# Editing a minibinder against a ribonuclease P protein

The target is the protein component of ribonuclease P from Xanthomonadales, part of the enzyme that trims the 5′ ends of transfer RNA precursors. Its site spans helices, strands and loops, where nonpolar side chains lie among many arginines.

Target sequence: MAPATFPRAARLLTPRDFARLRNASRRIGTRHLTAEVAVRDTGGARLGLAVSRRVSKSAVHRNRIKRIARDSFRRHRGTLPAVDILVIARGSADHEDNPSLHAEFVRLWQRIAALNAADATGTMRD

Starting binder, 65 residues and three helices: MSELKKFLKIMDEKDSRLTIYFLAGAENFDADDAESWAKQFAKRFGFSDSEAKIMVSAFKELKKQ

A model of the two together, with the target as the first chain:
Amino acid sequence: MAPATFPRAARLLTPRDFARLRNASRRIGTRHLTAEVAVRDTGGARLGLAVSRRVSKSAVHRNRIKRIARDSFRRHRGTLPAVDILVIARGSADHEDNPSLHAEFVRLWQRIAALNAADATGTMRD
Amino acid sequence: MSELKKFLKIMDEKDSRLTIYFLAGAENFDADDAESWAKQFAKRFGFSDSEAKIMVSAFKELKKQ
Repeated sequence: MAPATFPRAARLLTPRDFARLRNASRRIGTRHLTAEVAVRDTGGARLGLAVSRRVSKSAVHRNRIKRIARDSFRRHRGTLPAVDILVIARGSADHEDNPSLHAEFVRLWQRIAALNAADATGTMRD
Repeated sequence: MSELKKFLKIMDEKDSRLTIYFLAGAENFDADDAESWAKQFAKRFGFSDSEAKIMVSAFKELKKQ
């Protein structure tokens, strides 16, 4: 019961996508999450996830975090600007219950949306 | 397999961002995509052909889990 719940266009797929993050991303942190965010010219927001064995040796625990992330992204994608987002779970994320993780992801998306507003205000100035 | 574990540890110690990118990208592909993914990744991030072969093996091992 793990269908492809969001389209290919919403996923970070290629090494070029990740090279853009490495070269031009801004980093946003929350208590339990780190996000690398790179602005795109067009298109909807895209998501990549990294939940390593350092976060949890349990595949069930890692899949829980990924499922919450994907569900939250799917629900909030329409409010996000044209950005590529790589979400990296910190080790402490494994110790948070589901409501706390959901709230953390909502907070993350809100902070990312605020970056676009700030960029639009400031990008005309050199 | 010890090759996957060794490779990921060495890469993480050098540049944990590349390890993270490798893992995140692999989420979207299966073992049949291993050579294509590893070749593109190695070319993009400046790894050798011999390193790319190790990445193919690591990718395949990762998908068996």

All structures and binding outcomes here come from computation, and none is measured. Each candidate is made from the working design, the best so far, and compared with it.

## Q40→S/R44→E

What happens when a positive charge on the binder's third helix turns negative? Binder Q40 and R44 both rest on target P15, and R44 also touches A19 and the like-charged R16.

The candidate is a better predicted binder and becomes the working design. S40 and E44 keep the same packing partners, although binder D12 loses its salt bridge to target R54. Relief of repulsion near R16 may help, but the serine's share cannot be separated.

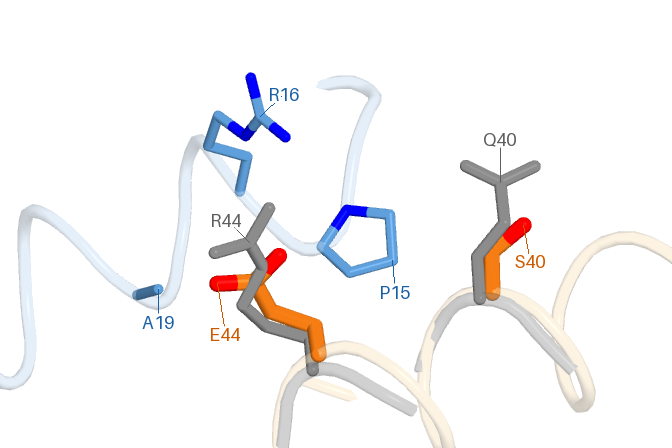
R44→E and Q40→S beside target P15, R16 and A19, with old side chains gray, new ones orange and target residues blue. Each close-up shows one of several predicted models, with close polar atoms joined by dashes; some don't hold up in repeat predictions, and the text doesn't count them.

## R17→K/F41→M

Can lysine stand in for arginine, and methionine for phenylalanine? Binder R17, on the second helix, forms a salt bridge with target E36 and lies near target R27. Binder F41 touches target P15.

The result is a poorer predicted binder. M41 still reaches P15, but K17 loses the salt bridge while remaining near the positive R27. Arginine's longer, forked side chain probably reaches E36 more easily.

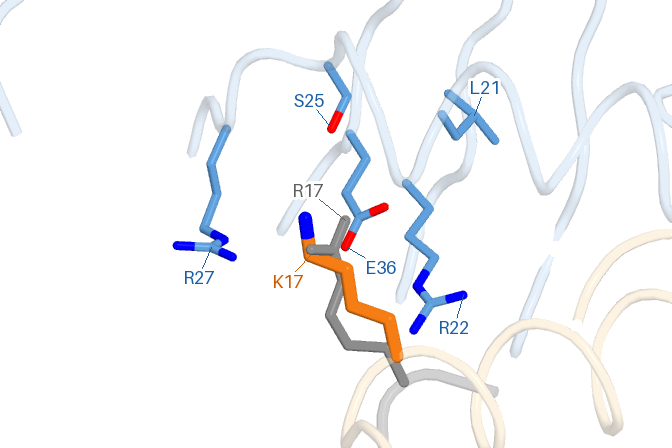
R17→K among target L21, R22, S25, R27 and E36.

## R17→W/F45→Y

How do tryptophan and tyrosine fare here? Binder R17 pairs with target E36, while F45, on the third helix, lies against target P15, F18, A19 and R22.

This candidate is a poorer predicted binder. W17 packs against target R27, E36 and I88 but cannot form a salt bridge. Y45 hydrogen-bonds to the backbone of P15 and A19 while leaving F18 and R22. The new contacts apparently do not repay the lost ones.

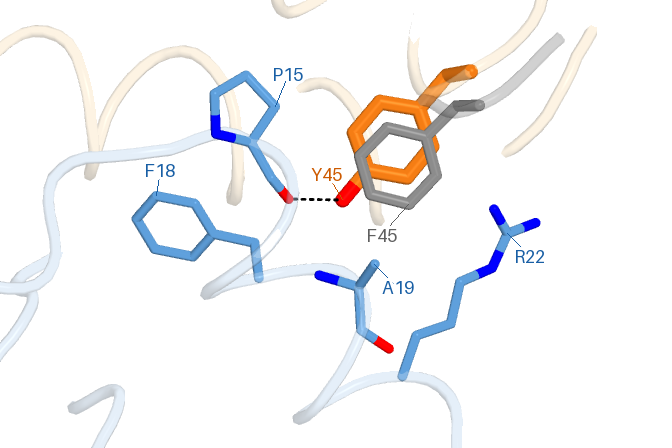
F45→Y near target P15, F18, A19 and R22.

## Y21→D/W37→Y

What if two aromatic residues give way to smaller ones? Binder Y21, on the second helix, nestles among target F18, R22, E36 and L86, hydrogen-bonding to E36 and the R22 backbone. W37, on the third, covers target T14, P15 and F18.

The edits give a far poorer predicted binder, with no reliable placement on the target. Aspartate would plausibly lose the ring's packing and repel E36, though the smaller ring at 37 may also cost something.

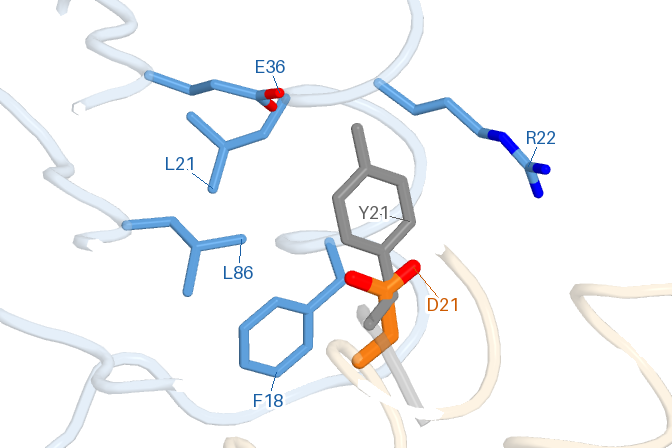
Y21→D with target F18, L21, R22, E36 and L86.

## L18→W/S40→V

What does extra nonpolar bulk do? Binder L18, on the second helix, touches target R22, and binder S40 touches target P15.

It makes a poorer predicted binder. W18 and V40 reach no new partners. Elsewhere, binder R17 gains contact with R22 as D15 loses it, and binder Q65 loses a hydrogen bond to target R53. These shifts offer no clear explanation.

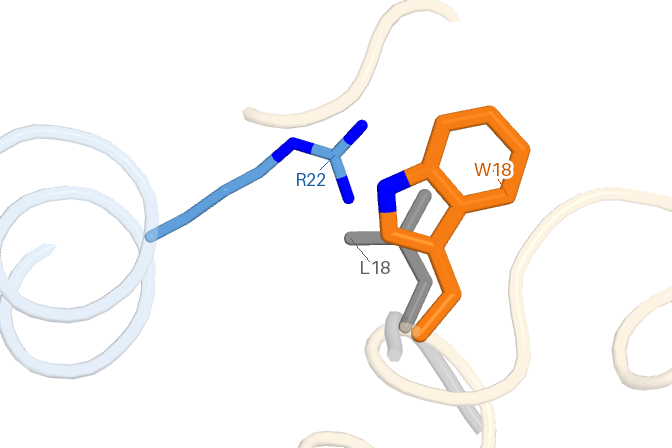
L18→W next to target R22.

## Y21→M/W37→M

Can flexible methionines do the work of rings? Binder Y21 packs and hydrogen-bonds around target F18, R22 and E36, while binder W37 covers target T14, P15 and F18.

This is a far poorer predicted binder, and its position on the target is uncertain. Methionine offers neither a broad flat face nor a hydroxyl, so both patches probably suffer.

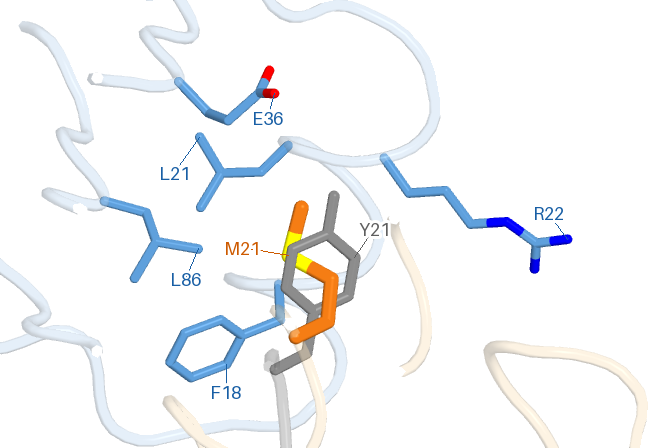
Y21→M amid target F18, L21, R22, E36 and L86.

## Y21→I/F45→L

How do branched aliphatic side chains compare? Binder Y21 and F45 both touch target F18 and R22, and Y21 also hydrogen-bonds to E36 and the R22 backbone.

The candidate comes out a poorer predicted binder. I21 touches target F18, L21 and R22 without the hydrogen bonds. L45 packs only against A19, with a backbone hydrogen bond to R22. Small gains elsewhere seem not to replace what the rings supplied.

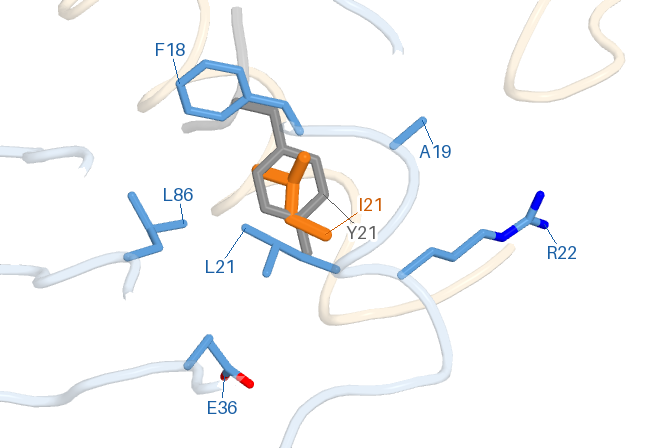
Y21→I with target F18, A19, L21, R22, E36 and L86.

## G25→D/E27→M

What follows from moving a negative charge along the second helix? Binder G25 only grazes target F18, while binder E27 forms salt bridges with target K66 and R70.

A far poorer predicted binder follows, with no dependable docking arrangement. Methionine cannot pair with those positive charges, and aspartate may crowd the nonpolar F18. Either could be responsible.

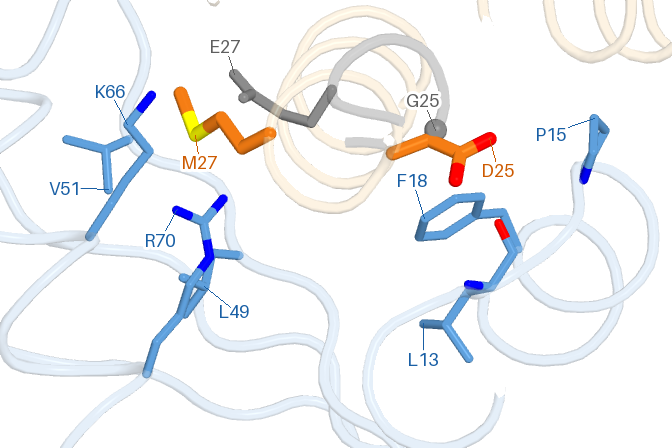
E27→M and G25→D near target L13, F18, K66 and R70.

## Y21→L/N28→I

Can purely nonpolar side chains replace hydrogen-bonding ones? Binder Y21 bonds to target E36 and the R22 backbone. N28, late in the second helix, touches target R11 and L13 and bonds to the L12 backbone.

The pair yields a far poorer predicted binder that the modelling cannot place with confidence. Losing tyrosine again is a likely cause, though the branched isoleucine may also fit badly.

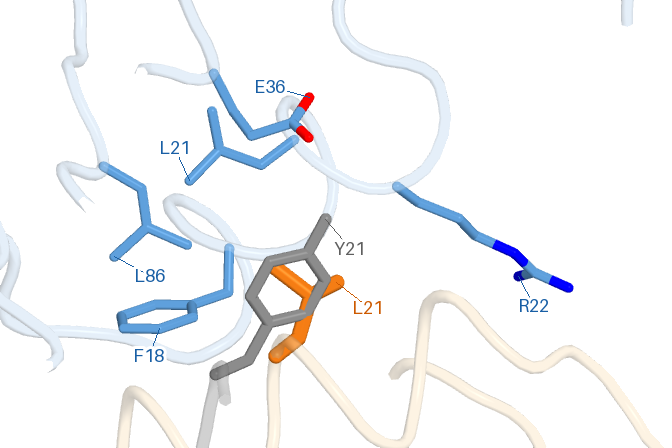
Y21→L beside target F18, L21, R22, E36 and L86.

## N28→A/F29→I

What does trimming the end of the second helix do? Binder N28 contacts target R11, L12 and L13, while F29, in the following loop, just brushes L13.

The candidate is a better predicted binder, and both edits enter the working design. A28 touches L13 and hydrogen-bonds to R11 through its backbone, while I29 still only brushes L13. Binder W37 gains a hydrogen bond to the L13 backbone, and binder L23 meets target S52. Smaller side chains may let the binder settle more snugly against this target loop.

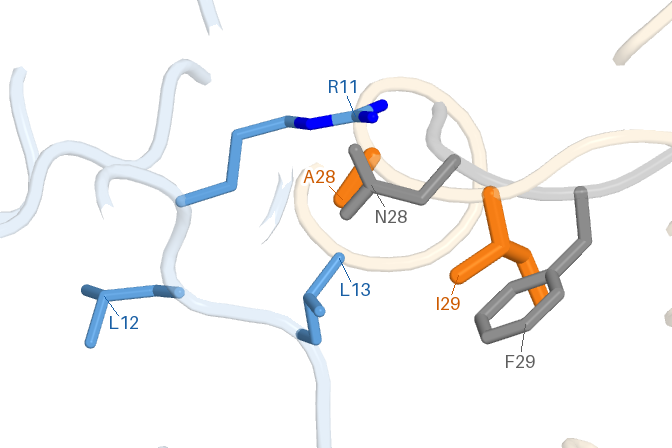
N28→A and F29→I against target R11, L12 and L13.

## I20→H/Q65→E

How does the site respond to a polar ring and a terminal acid? Binder I20, on the second helix, rests on target I88. Q65, the binder's last residue, makes only glancing contact with target R53 and R62.

This is a better predicted binder and the new working design. H20 spans target A50 and I88, and E65 forms a salt bridge with R62. Wider coverage of the strands and the added charge pairing could both contribute.

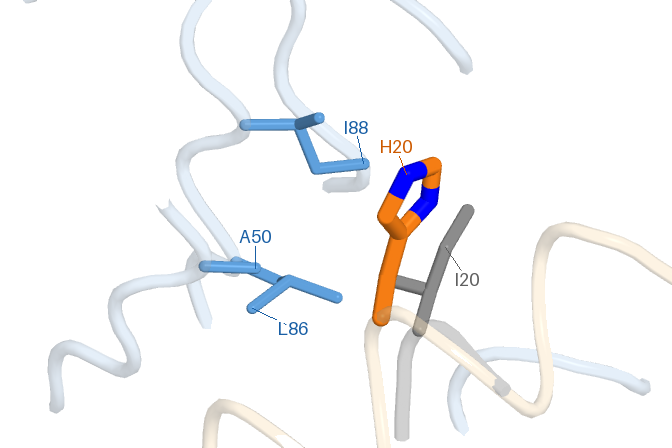
I20→H over target A50, L86 and I88.

## H20→V/A28→P

What do valine and proline bring to the second helix? Binder H20 covers target A50 and I88, and A28 touches target R11 and L13, with a backbone hydrogen bond to R11.

They produce a poorer predicted binder. V20 reaches only I88, and P28 touches R11 and L12 without the hydrogen bond. Valine is probably too short to cover both strands, and proline may distort the helix end.

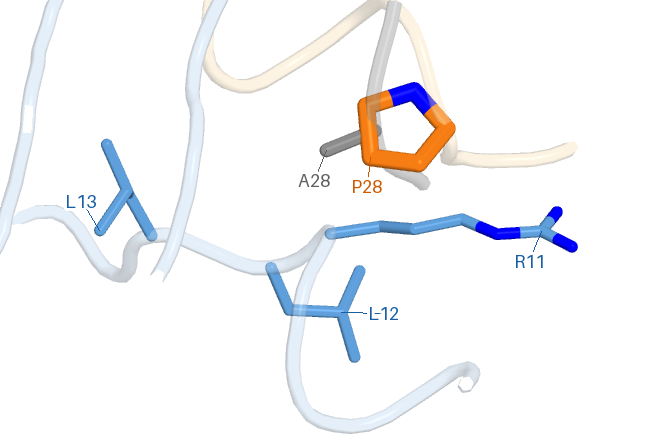
A28→P alongside target R11, L12 and L13.

## Y21→M/A28→Y

What if the second helix carries its tyrosine at 28 instead of 21? Binder Y21 hydrogen-bonds to target E36 and the R22 backbone amid extensive packing, while A28 sits against target R11 and L13.

The candidate proves a far poorer predicted binder. M21 keeps most of the packing but loses E36 and the hydrogen bonds. Y28 adds target F6 but loses the backbone bond to R11. This suggests that nonpolar contact cannot replace those polar links.

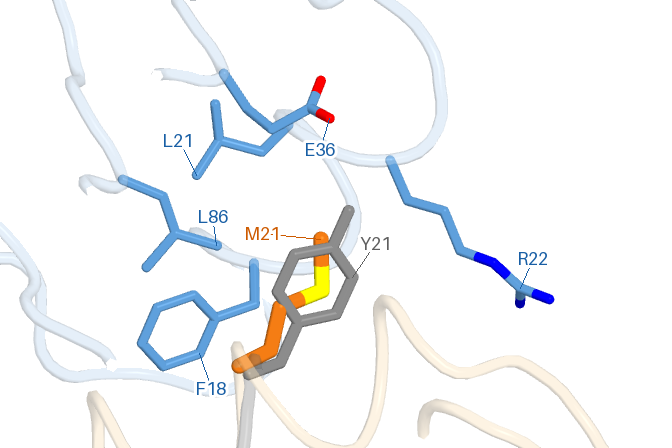
Y21→M surrounded by target F18, L21, R22, E36 and L86.

## E27→R/F45→Y

What comes of a reversed charge and an added hydroxyl? Binder E27 pairs with target K66 and R70, and binder F45 lies on target F18, A19 and R22.

The outcome is a far poorer predicted binder with no trustworthy bound structure. An earlier candidate with Y45 still docked, so repulsion between the new arginine and K66 and R70 is the stronger suspect.

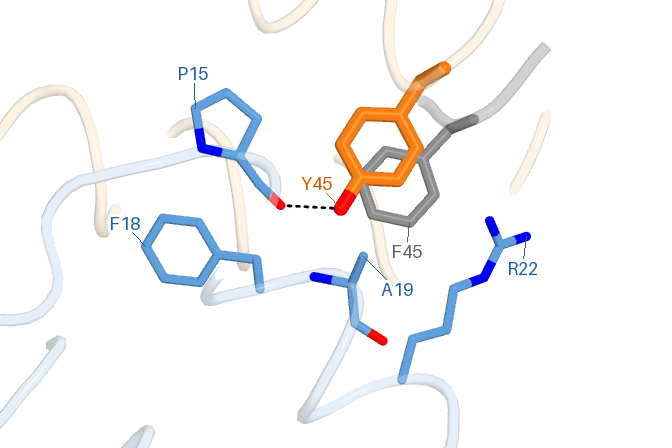
F45→Y beside target P15, F18, A19 and R22.

## F41→L/E44→D

Does side-chain length matter on the third helix? Binder F41 touches target P15, and binder E44 touches target P15 and A19.

The shortened version is a far poorer predicted binder. L41 keeps its contact, but D44 only skims P15 and R16, and binder Y21 stops packing against target E36. Negative charge at 44 is apparently not enough. Reach may matter, although these modest contact changes hardly explain so large a drop.

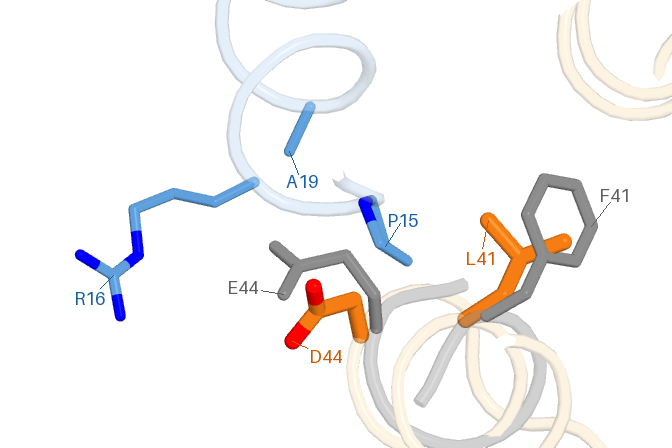
E44→D and F41→L near target P15, R16 and A19.

## E27→D/A38→S

What about a shorter acid at 27 and a serine in the third helix? Binder E27 packs against target K66 and forms salt bridges with K66 and R70. Binder A38 has no lasting target contact.

This candidate is a far better predicted binder and takes over as the working design. D27 keeps the same interactions, and S38 also stays clear of the target, so the contacts do not explain the gain. Aspartate may hold its charge in place more firmly, or serine may act through the binder's fold.

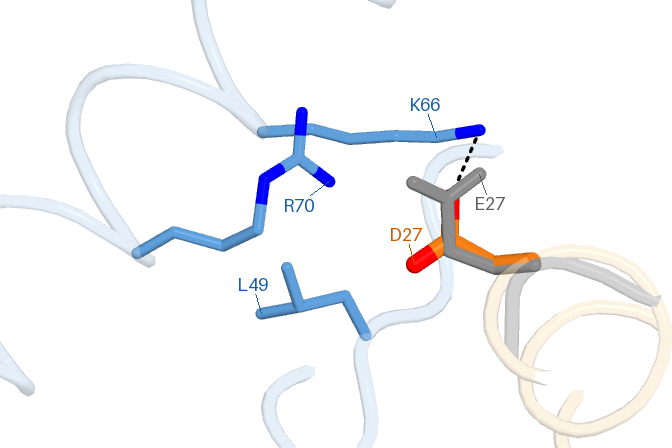
E27→D with target L49, K66 and R70.

## L4→I/D33→E

How do two conservative edits play out? Binder L4, on the first helix, touches target R53, while loop residue D33 makes no consistent target contact.

The candidate is about as good a predicted binder, and the working design stays unchanged. I4 loses R53, while E33 gains a salt bridge with target R8. The effects may cancel, or both may be small.

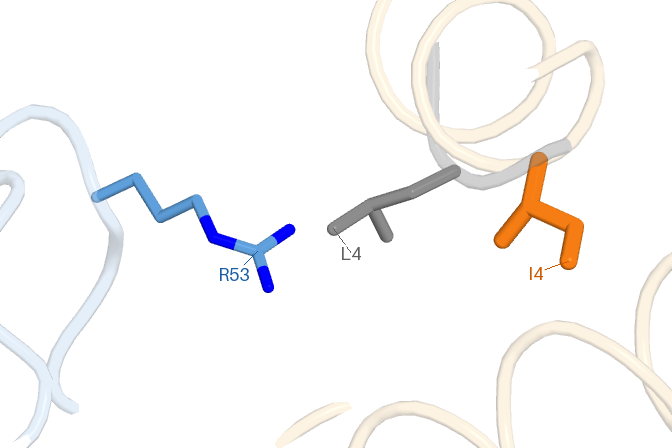
L4→I next to target R53.

## The resulting design

The best design overall carries I20→H/E27→D/N28→A/F29→I/A38→S/Q40→S/R44→E/Q65→E. It is a far better predicted binder than the start, with a confidently modelled interface.

Final sequence: MSELKKFLKIMDEKDSRLTHYFLAGADAIDADDAESWSKSFAKEFGFSDSEAKIMVSAFKELKKE

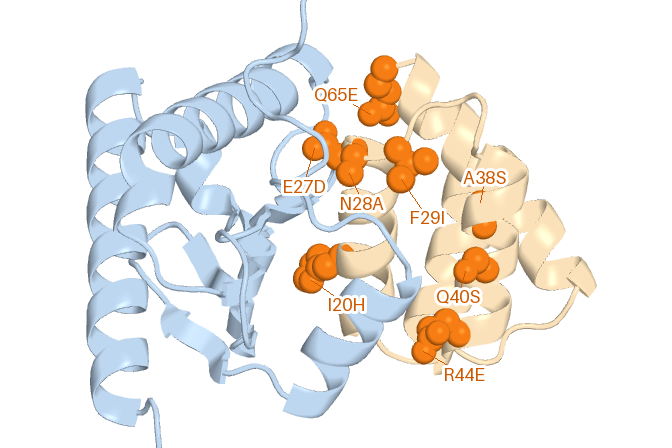
The whole final complex, with the target pale blue, the binder pale orange and side chains that differ from the start as orange spheres.

## What this target wants

Because edits come in pairs, preferences at single positions are inferences. The predictions favor an aromatic core, with binder Y21, W37, F41 and F45 covering the target helix from P15 to R22. Tyrosine at 21 has the most support, since it combines packing with hydrogen bonds to target E36 and the R22 backbone. Binder R17 also pairs with E36.

Around that core, the predictions favor acids facing the target's positive residues: binder D27 at K66 and R70, and E65 at R53 and R62. The binder's D12 and D15 also pair with target R54 and R22. Glutamate suits binder position 44 beside target P15 and A19, histidine at 20 covers target A50 and I88, and alanine at 28 fits against the loop at target R11.

The predictions argue against replacing the aromatic core with smaller side chains, removing or reversing the charge at binder position 27, giving up arginine at 17, and placing proline or a bulky residue at 28.